Editing a nanobody against a DUF3298 domain-containing protein

The target was a DUF3298 domain-containing protein from Xanthomonadaceae.

Target sequence: MWLPGRGEMLTAERLVPSAEGWQVVARQVAEQLAASAQVRAIDGALSPQERKSLLDSALRMIDEGTGPDPANFAQFEPVPAPDGRIAALRFVFPPYQVGPYADGVQYAQVPAATLLPYVAGEYQALFVQ

Starting nanobody: QVQLQESGGGLVQAGGSLRLSCAASGNISGILATGWYRQAPGKEREFVASIYSDGFIDYADSVKGRFTISRDNAKNTVYLQMNSLKPEDTAVYYCAVVQRISLRPFVLKIYWGQGTQVTVSS

Predicted starting complex, target first:
Amino acid sequence: MWLPGRGEMLTAERLVPSAEGWQVVARQVAEQLAASAQVRAIDGALSPQERKSLLDSALRMIDEGTGPDPANFAQFEPVPAPDGRIAALRFVFPPYQVGPYADGVQYAQVPAATLLPYVAGEYQALFVQ
Amino acid sequence: QVQLQESGGGLVQAGGSLRLSCAASGNISGILATGWYRQAPGKEREFVASIYSDGFIDYADSVKGRFTISRDNAKNTVYLQMNSLKPEDTAVYYCAVVQRISLRPFVLKIYWGQGTQVTVSS
């Protein structure tokens, strides 16, 4: 993520420097992706067997693709609050990382309140308090 | 167990508005998403809108710009504001809740409301 006011590229590792922080991020992301997969699987356009197969595959891929390694969360962008501070981070997952190719690019958000206990001190002021 | 009560359905003229409510009760911990679905006679159930625990919102293309989903966490209630209603919006509207039962492995449970009829005339 580029920080124009600081003139620097902010990486996931620099933003959240602790393993505990990545456990929390990974859990939040995995829950959101799983909920989204379930919401899509409810669609009446799919047969019951198709729904089950796609859901089981998506849940397995989410589990494998959202381990608490910052490399799994390398692509992210800020979600701005009205005052311009960061209200949430939106993580971007390419096809096949957390679901089958037909699901395309996937997204999950982690709110500032969840992130702040684990954000490096030099970056905390970027976020909504 | 989560129990869902829909309300706010009814008969309205085309161009009119209705607000649906989905009140959740029981063991409501771990709710990850609430969605609205609809089913017209002779058609498949279709997605309308969803709101996630993180505040993300998604809409079907057919309702985007006309319908607004929102949540009141103090009341454990999700709302669907339906504006500019058309006869093709006529359906039974259902809310569904996705609850996390366990995280690893992921076990999710879906709870359904009984549905509320929306009828849009002429």

All structures and outcomes here were computed predictions, and none was measured at the bench.

With L103S, the complex was predicted to hold together much as before. Binder Leu103 in CDR3 (numbering runs sequentially along each chain) had rested against target Arg27 and Glu31, which serine only grazed. That packing seemed dispensable, and the starting nanobody remained the template, the best design so far.

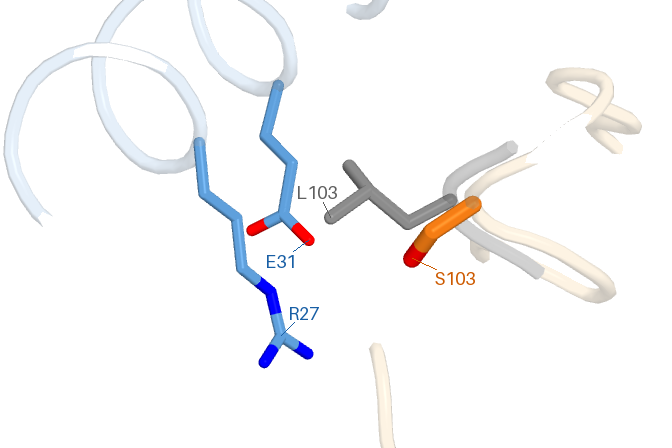
L103S beside target Arg27 and Glu31, with the old side chain gray, the new one orange and target residues blue. In every panel, a dashed line is a polar contact in that particular model; a bond that most other predictions lack is treated as absent in the text.

The predicted outcome of L32K in CDR1 was a loss of binding. Leucine had lain against target Glu31 and Ala35. Lysine made a salt bridge to Glu31 but left Ala35, which binder Val98 picked up. The ion pair probably did not repay the cost of bringing a charge against this partly nonpolar helix face.

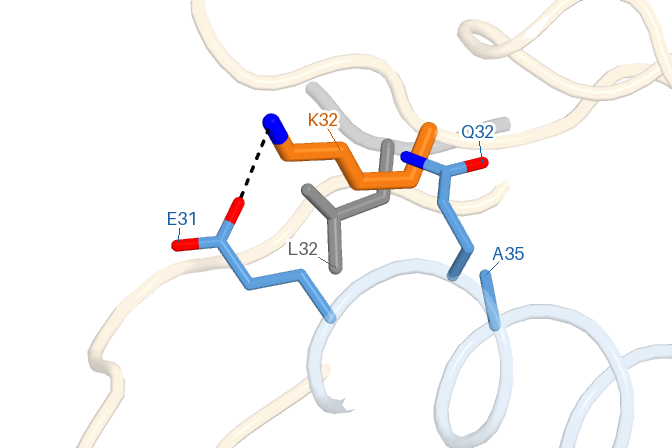
L32K with target Glu31, Gln32 and Ala35.

The next mutant modeled was V98Y, and it appeared to impair binding severely. This CDR3 valine had sat against target Gln38. The mutant could not be placed reliably on the target, so crowding by the much larger ring was only an inference.

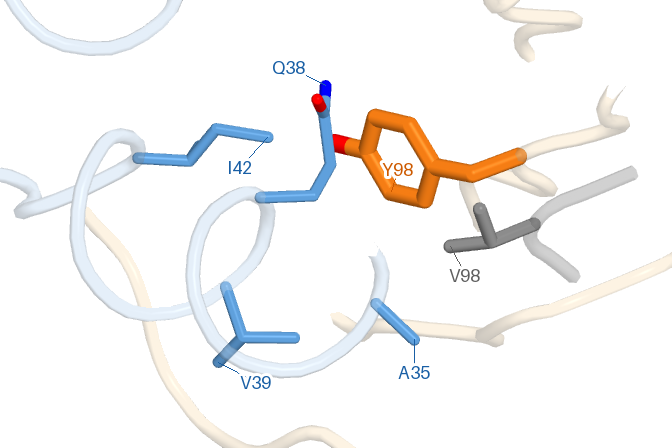
V98Y with target Ala35, Gln38, Val39 and Ile42.

The modeled complex bearing L32V/I110P was likely far looser than the template's. Binder Leu32 had touched target Glu31 and Ala35, and Ile110 in CDR3 had covered target Gln38 and Ile42. No dependable arrangement emerged for the mutant. Proline can disrupt a strand by removing a backbone NH, but this pair alone could not assign the blame.

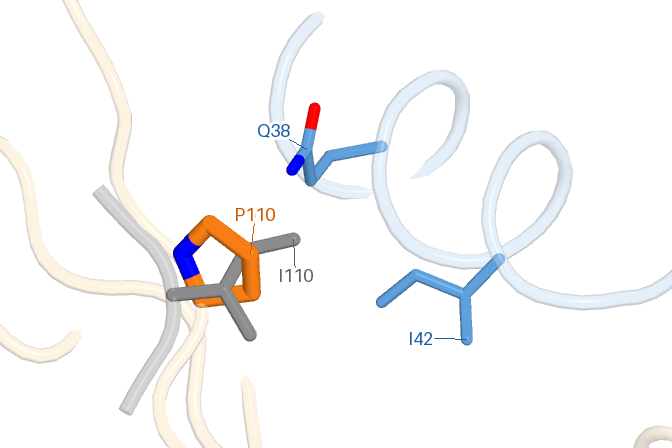
I110P with target Gln38 and Ile42.

Compared with the template, the binder carrying R104K showed no real change in predicted affinity. Lysine kept the salt bridge from CDR3 to target Asp63 and gave up arginine's packing against it, apparently at little cost. The edit was not carried forward.

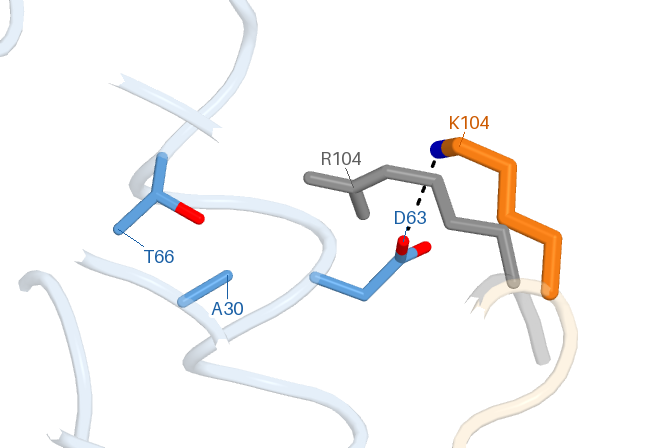
R104K with target Ala30, Asp63 and Thr66.

Owing to R104Y, the predicted complex weakened sharply. Tyrosine could not form the salt bridge to target Asp63, and its rigid ring may have been hard to accommodate there. Without a trustworthy structure, the effects of charge and shape could not be separated.

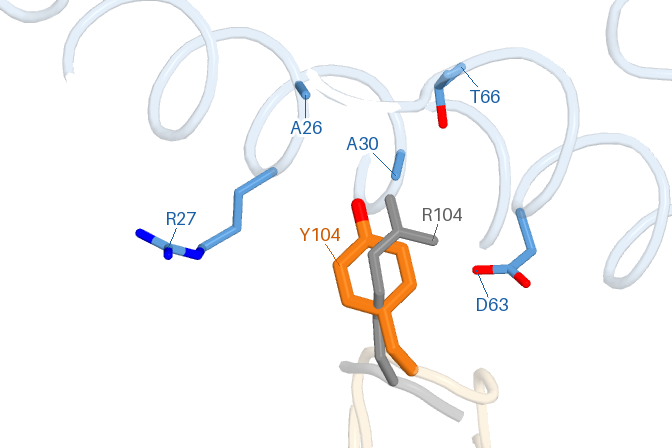
R104Y with target Ala26, Arg27, Ala30, Asp63 and Thr66.

The computed outcome of L32V alone was a gain in binding. Valine kept the contacts with target Glu31 and Ala35, while binder Phe106 in CDR3 gained one with target Leu59. Perhaps the compact side chain let the loops settle differently. This mutant became the template, and it pointed to proline as the likely trouble in L32V/I110P.

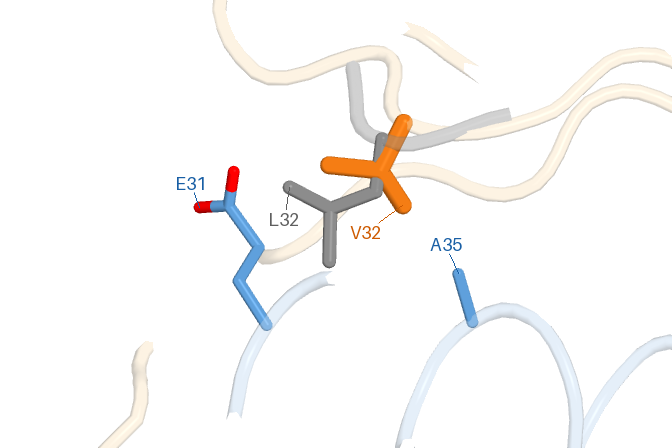
L32V with target Glu31 and Ala35.

Modeled next, D54T/R104S/V107T appeared to enhance binding. In CDR2, binder Asp54 had touched only target Gln32. Threonine lay against target Gln28, Gln32, Gln109 and Pro111, hydrogen bonding to Gln32 and Gln109, and nearby binder Phe56 reached target Tyr107. In CDR3, Arg104 had only brushed target Asp63 in this template, and neither Ser104 nor Thr107 held a steady contact. Binder Leu103 also came away from target Arg27 and Glu31. The new CDR2 contacts were the plausible source of the gain, though no mutant isolated them, and a positive charge at binder position 104 was evidently not essential. All three edits were kept.

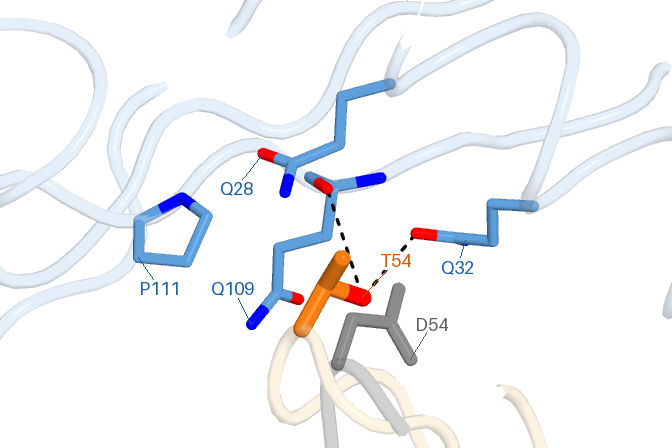
D54T with target Gln28, Gln32, Gln109 and Pro111.

The predicted complex with V32M was likely no different in strength from the template's. Methionine reached the same target residues, Glu31 and Ala35, while a few contacts elsewhere lapsed, including that of binder Leu108 with target Gln38. The site seemed to tolerate a longer nonpolar chain, but valine stayed.

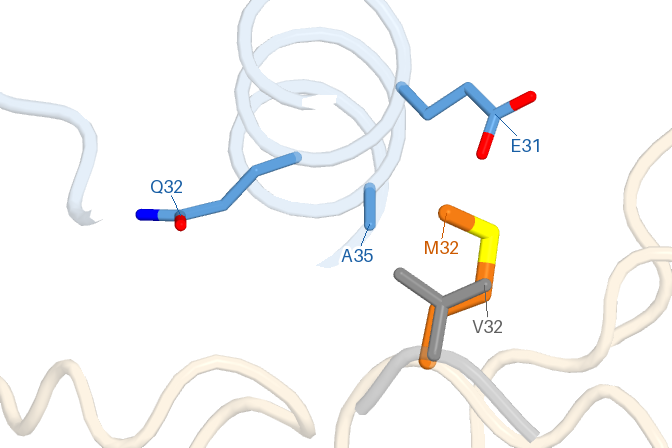
V32M with target Glu31, Gln32 and Ala35.

Against the current template, the binder carrying L103S showed a gain in predicted affinity. Leucine by now had no stable partner, and serine only skimmed target Arg27, but neighboring binder Pro105 settled onto target Ala30 and Glu31. The backbone of framework Phe47 also gained a hydrogen bond to target Asp43. The benefit was probably indirect, and it showed that an edit neutral in one background could help in another. Ser103 joined the template.

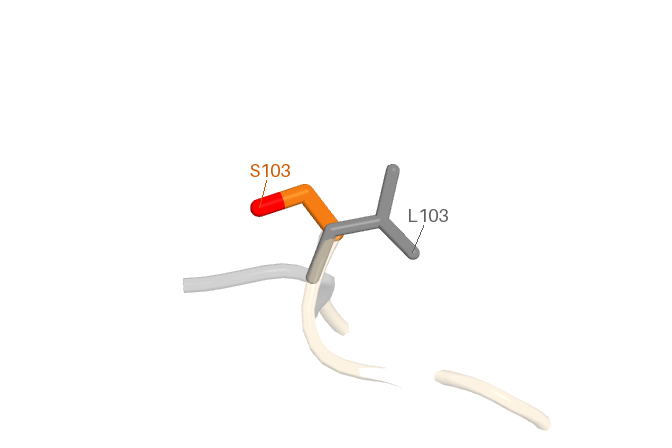
L103S, with no target residue near enough to be drawn.

With F106L, the complex was predicted to stay about as firm as before. Binder Phe106 had spanned target Ala30, Ala34, Leu59, Ile62 and Asp63, whereas leucine reached only Ala30 and Asp63. Binder Pro105 added a contact with target Arg27, but the contacts did not really explain why so much packing could go unmissed. Phenylalanine was retained.

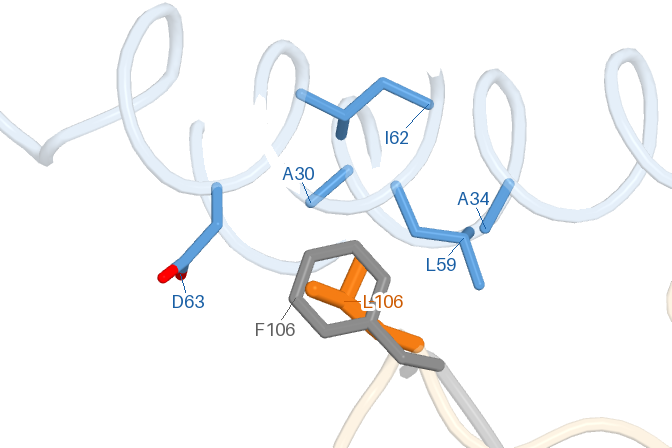
F106L with target Ala30, Ala34, Leu59, Ile62 and Asp63.

The outcome of P105V/I110Q was a predicted gain in binding. Binder Val105 extended the proline's footprint on target Ala30 and Glu31 to Arg27. Binder Gln110 gave up target Ile42 but hydrogen bonded to target Gln38 while still lying against it. Elsewhere, binder Tyr52 gained a hydrogen bond to target Ser36 and binder Asp58 a salt bridge to target Arg40, as framework Arg45 let go of target Ile42 and Gly44. Either the added nonpolar contact or the amide pairing could have helped, and both edits went into the template.

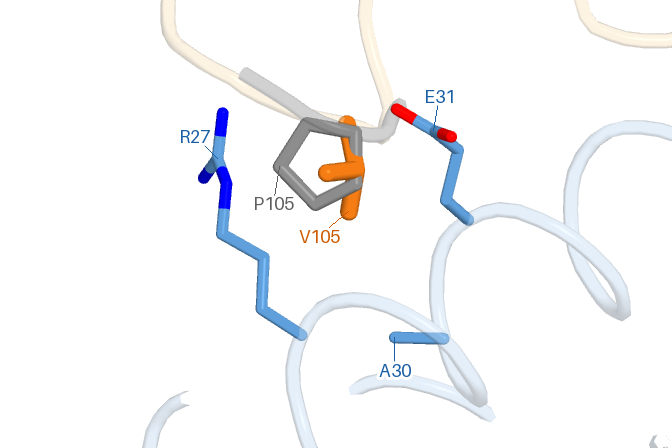
P105V with target Arg27, Ala30 and Glu31.

When T54A/F56R/F106R was modeled, it appeared to impair binding. Binder Ala54 lost threonine's hydrogen bonds to target Gln32 and Gln109. Binder Arg56 hydrogen bonded to target Ser36 and the backbone of target Tyr107, while binder Arg106 formed a salt bridge with target Asp63 but abandoned target Ala34 and Ile62. The recently gained polar links from binder Tyr52 and Asp58 also disappeared. The new interactions apparently failed to cover these losses, though no single edit could be blamed.

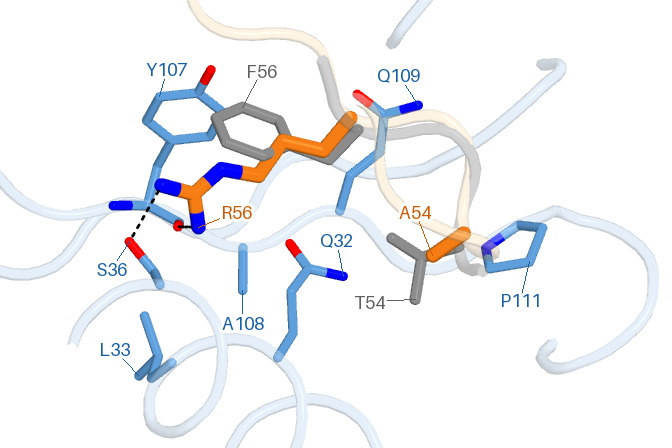
F56R and T54A with target residues including Gln32, Ser36, Tyr107, Gln109 and Pro111.

The complex bearing Y52A/L108V was predicted to be far looser than the template's. Binder Tyr52 in CDR2 had lain across target Gln32, Ala35 and Ser36, and Leu108 in CDR3 against target Ala34. Shortening both presumably stripped packing from the helix, but the mutant gave no reliable binding geometry in which to check this.

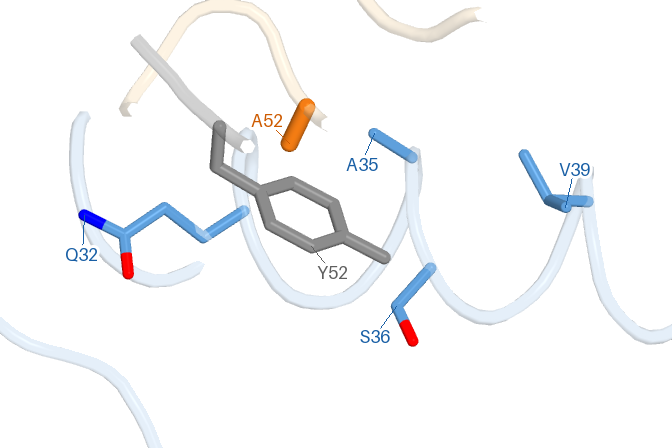
Y52A with target Gln32, Ala35, Ser36 and Val39.

Relative to the template, the binder carrying Y52W/T54S/G55R showed a large loss of predicted affinity. Tryptophan lacked the hydroxyl that had bonded to target Ser36, serine trimmed the threonine that had met target Gln28, Gln109 and Pro111, and arginine replaced a glycine that just reached target Gln109. Crowding in CDR2 was a reasonable guess, but the mutant's placement was too uncertain to say more.

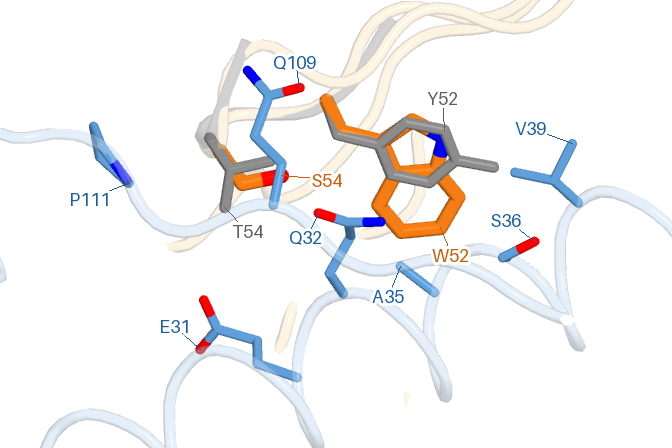
Y52W and T54S laid onto the template's pose, with target residues including Gln32, Ser36, Gln109 and Pro111.

With F56A, the modeled complex remained about as strong as before. The binder's ring had touched target Gln32, Tyr107 and Gln109. Alanine kept only Gln109, while binder Thr54 closed in on Gln32. The ring therefore seemed optional, though the template was left unchanged.

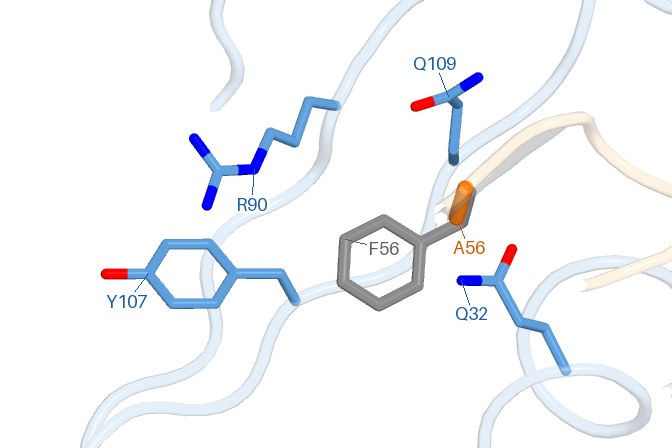
F56A with target Gln32, Arg90, Tyr107 and Gln109.

The predicted outcome of Y52N was a loss of binding. Asparagine hydrogen bonded to target Gln32 but gave up tyrosine's packing along target Gln32, Ala35 and Ser36, as well as its bond to Ser36. Binder Thr54 and Phe56 also slipped off target Gln28 and Gln32, respectively. A small amide apparently could not stand in for a ring lying along the helix.

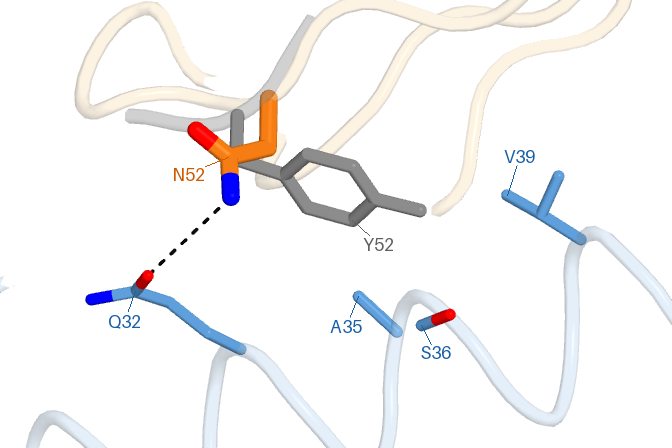
Y52N with target Gln32, Ala35, Ser36 and Val39.

The best design overall was the template carrying L32V/D54T/L103S/R104S/P105V/V107T/I110Q. It was predicted to bind far better than the starting nanobody, through a confidently modeled interface.

Final sequence: QVQLQESGGGLVQAGGSLRLSCAASGNISGIVATGWYRQAPGKEREFVASIYSTGFIDYADSVKGRFTISRDNAKNTVYLQMNSLKPEDTAVYYCAVVQRISSSVFTLKQYWGQGTQVTVSS

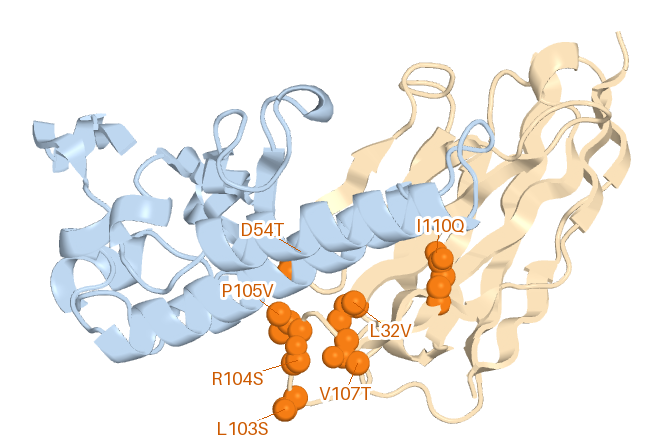
The whole final complex, with the target pale blue, the binder pale orange and side chains that differ from the start as orange spheres.

Taken together, the predictions favored a binder that covered the target's helical face from Arg27 to Arg40 with well-fitting side chains, backed by hydrogen bonds. On the binder, that meant valine at 32 (methionine did about as well), a compact valine at 98, and tyrosine at 52 to supply both a ring and a hydroxyl. Threonine at 54, bridging the helix and the strand at target Gln109, was favored too, as were valine at 105 and glutamine at 110 facing target Gln38, although each arrived with other edits. Small polar residues suited binder positions 103 and 104 in the later templates.

Binder Phe106 and Leu108 covered the nonpolar patch around target Ala34, framework Tyr37 and Phe47 held target Val39, and binder Asp58 and Arg100 paired with target Arg40 and Glu31, respectively. The rings at binder positions 56 and 106 could each be given up with little predicted change. The predictions disfavored lysine at 32, tyrosine at 98 or 104, probably proline at 110, the combination of Ala54 with arginines at 56 and 106, and every mutant that replaced Tyr52.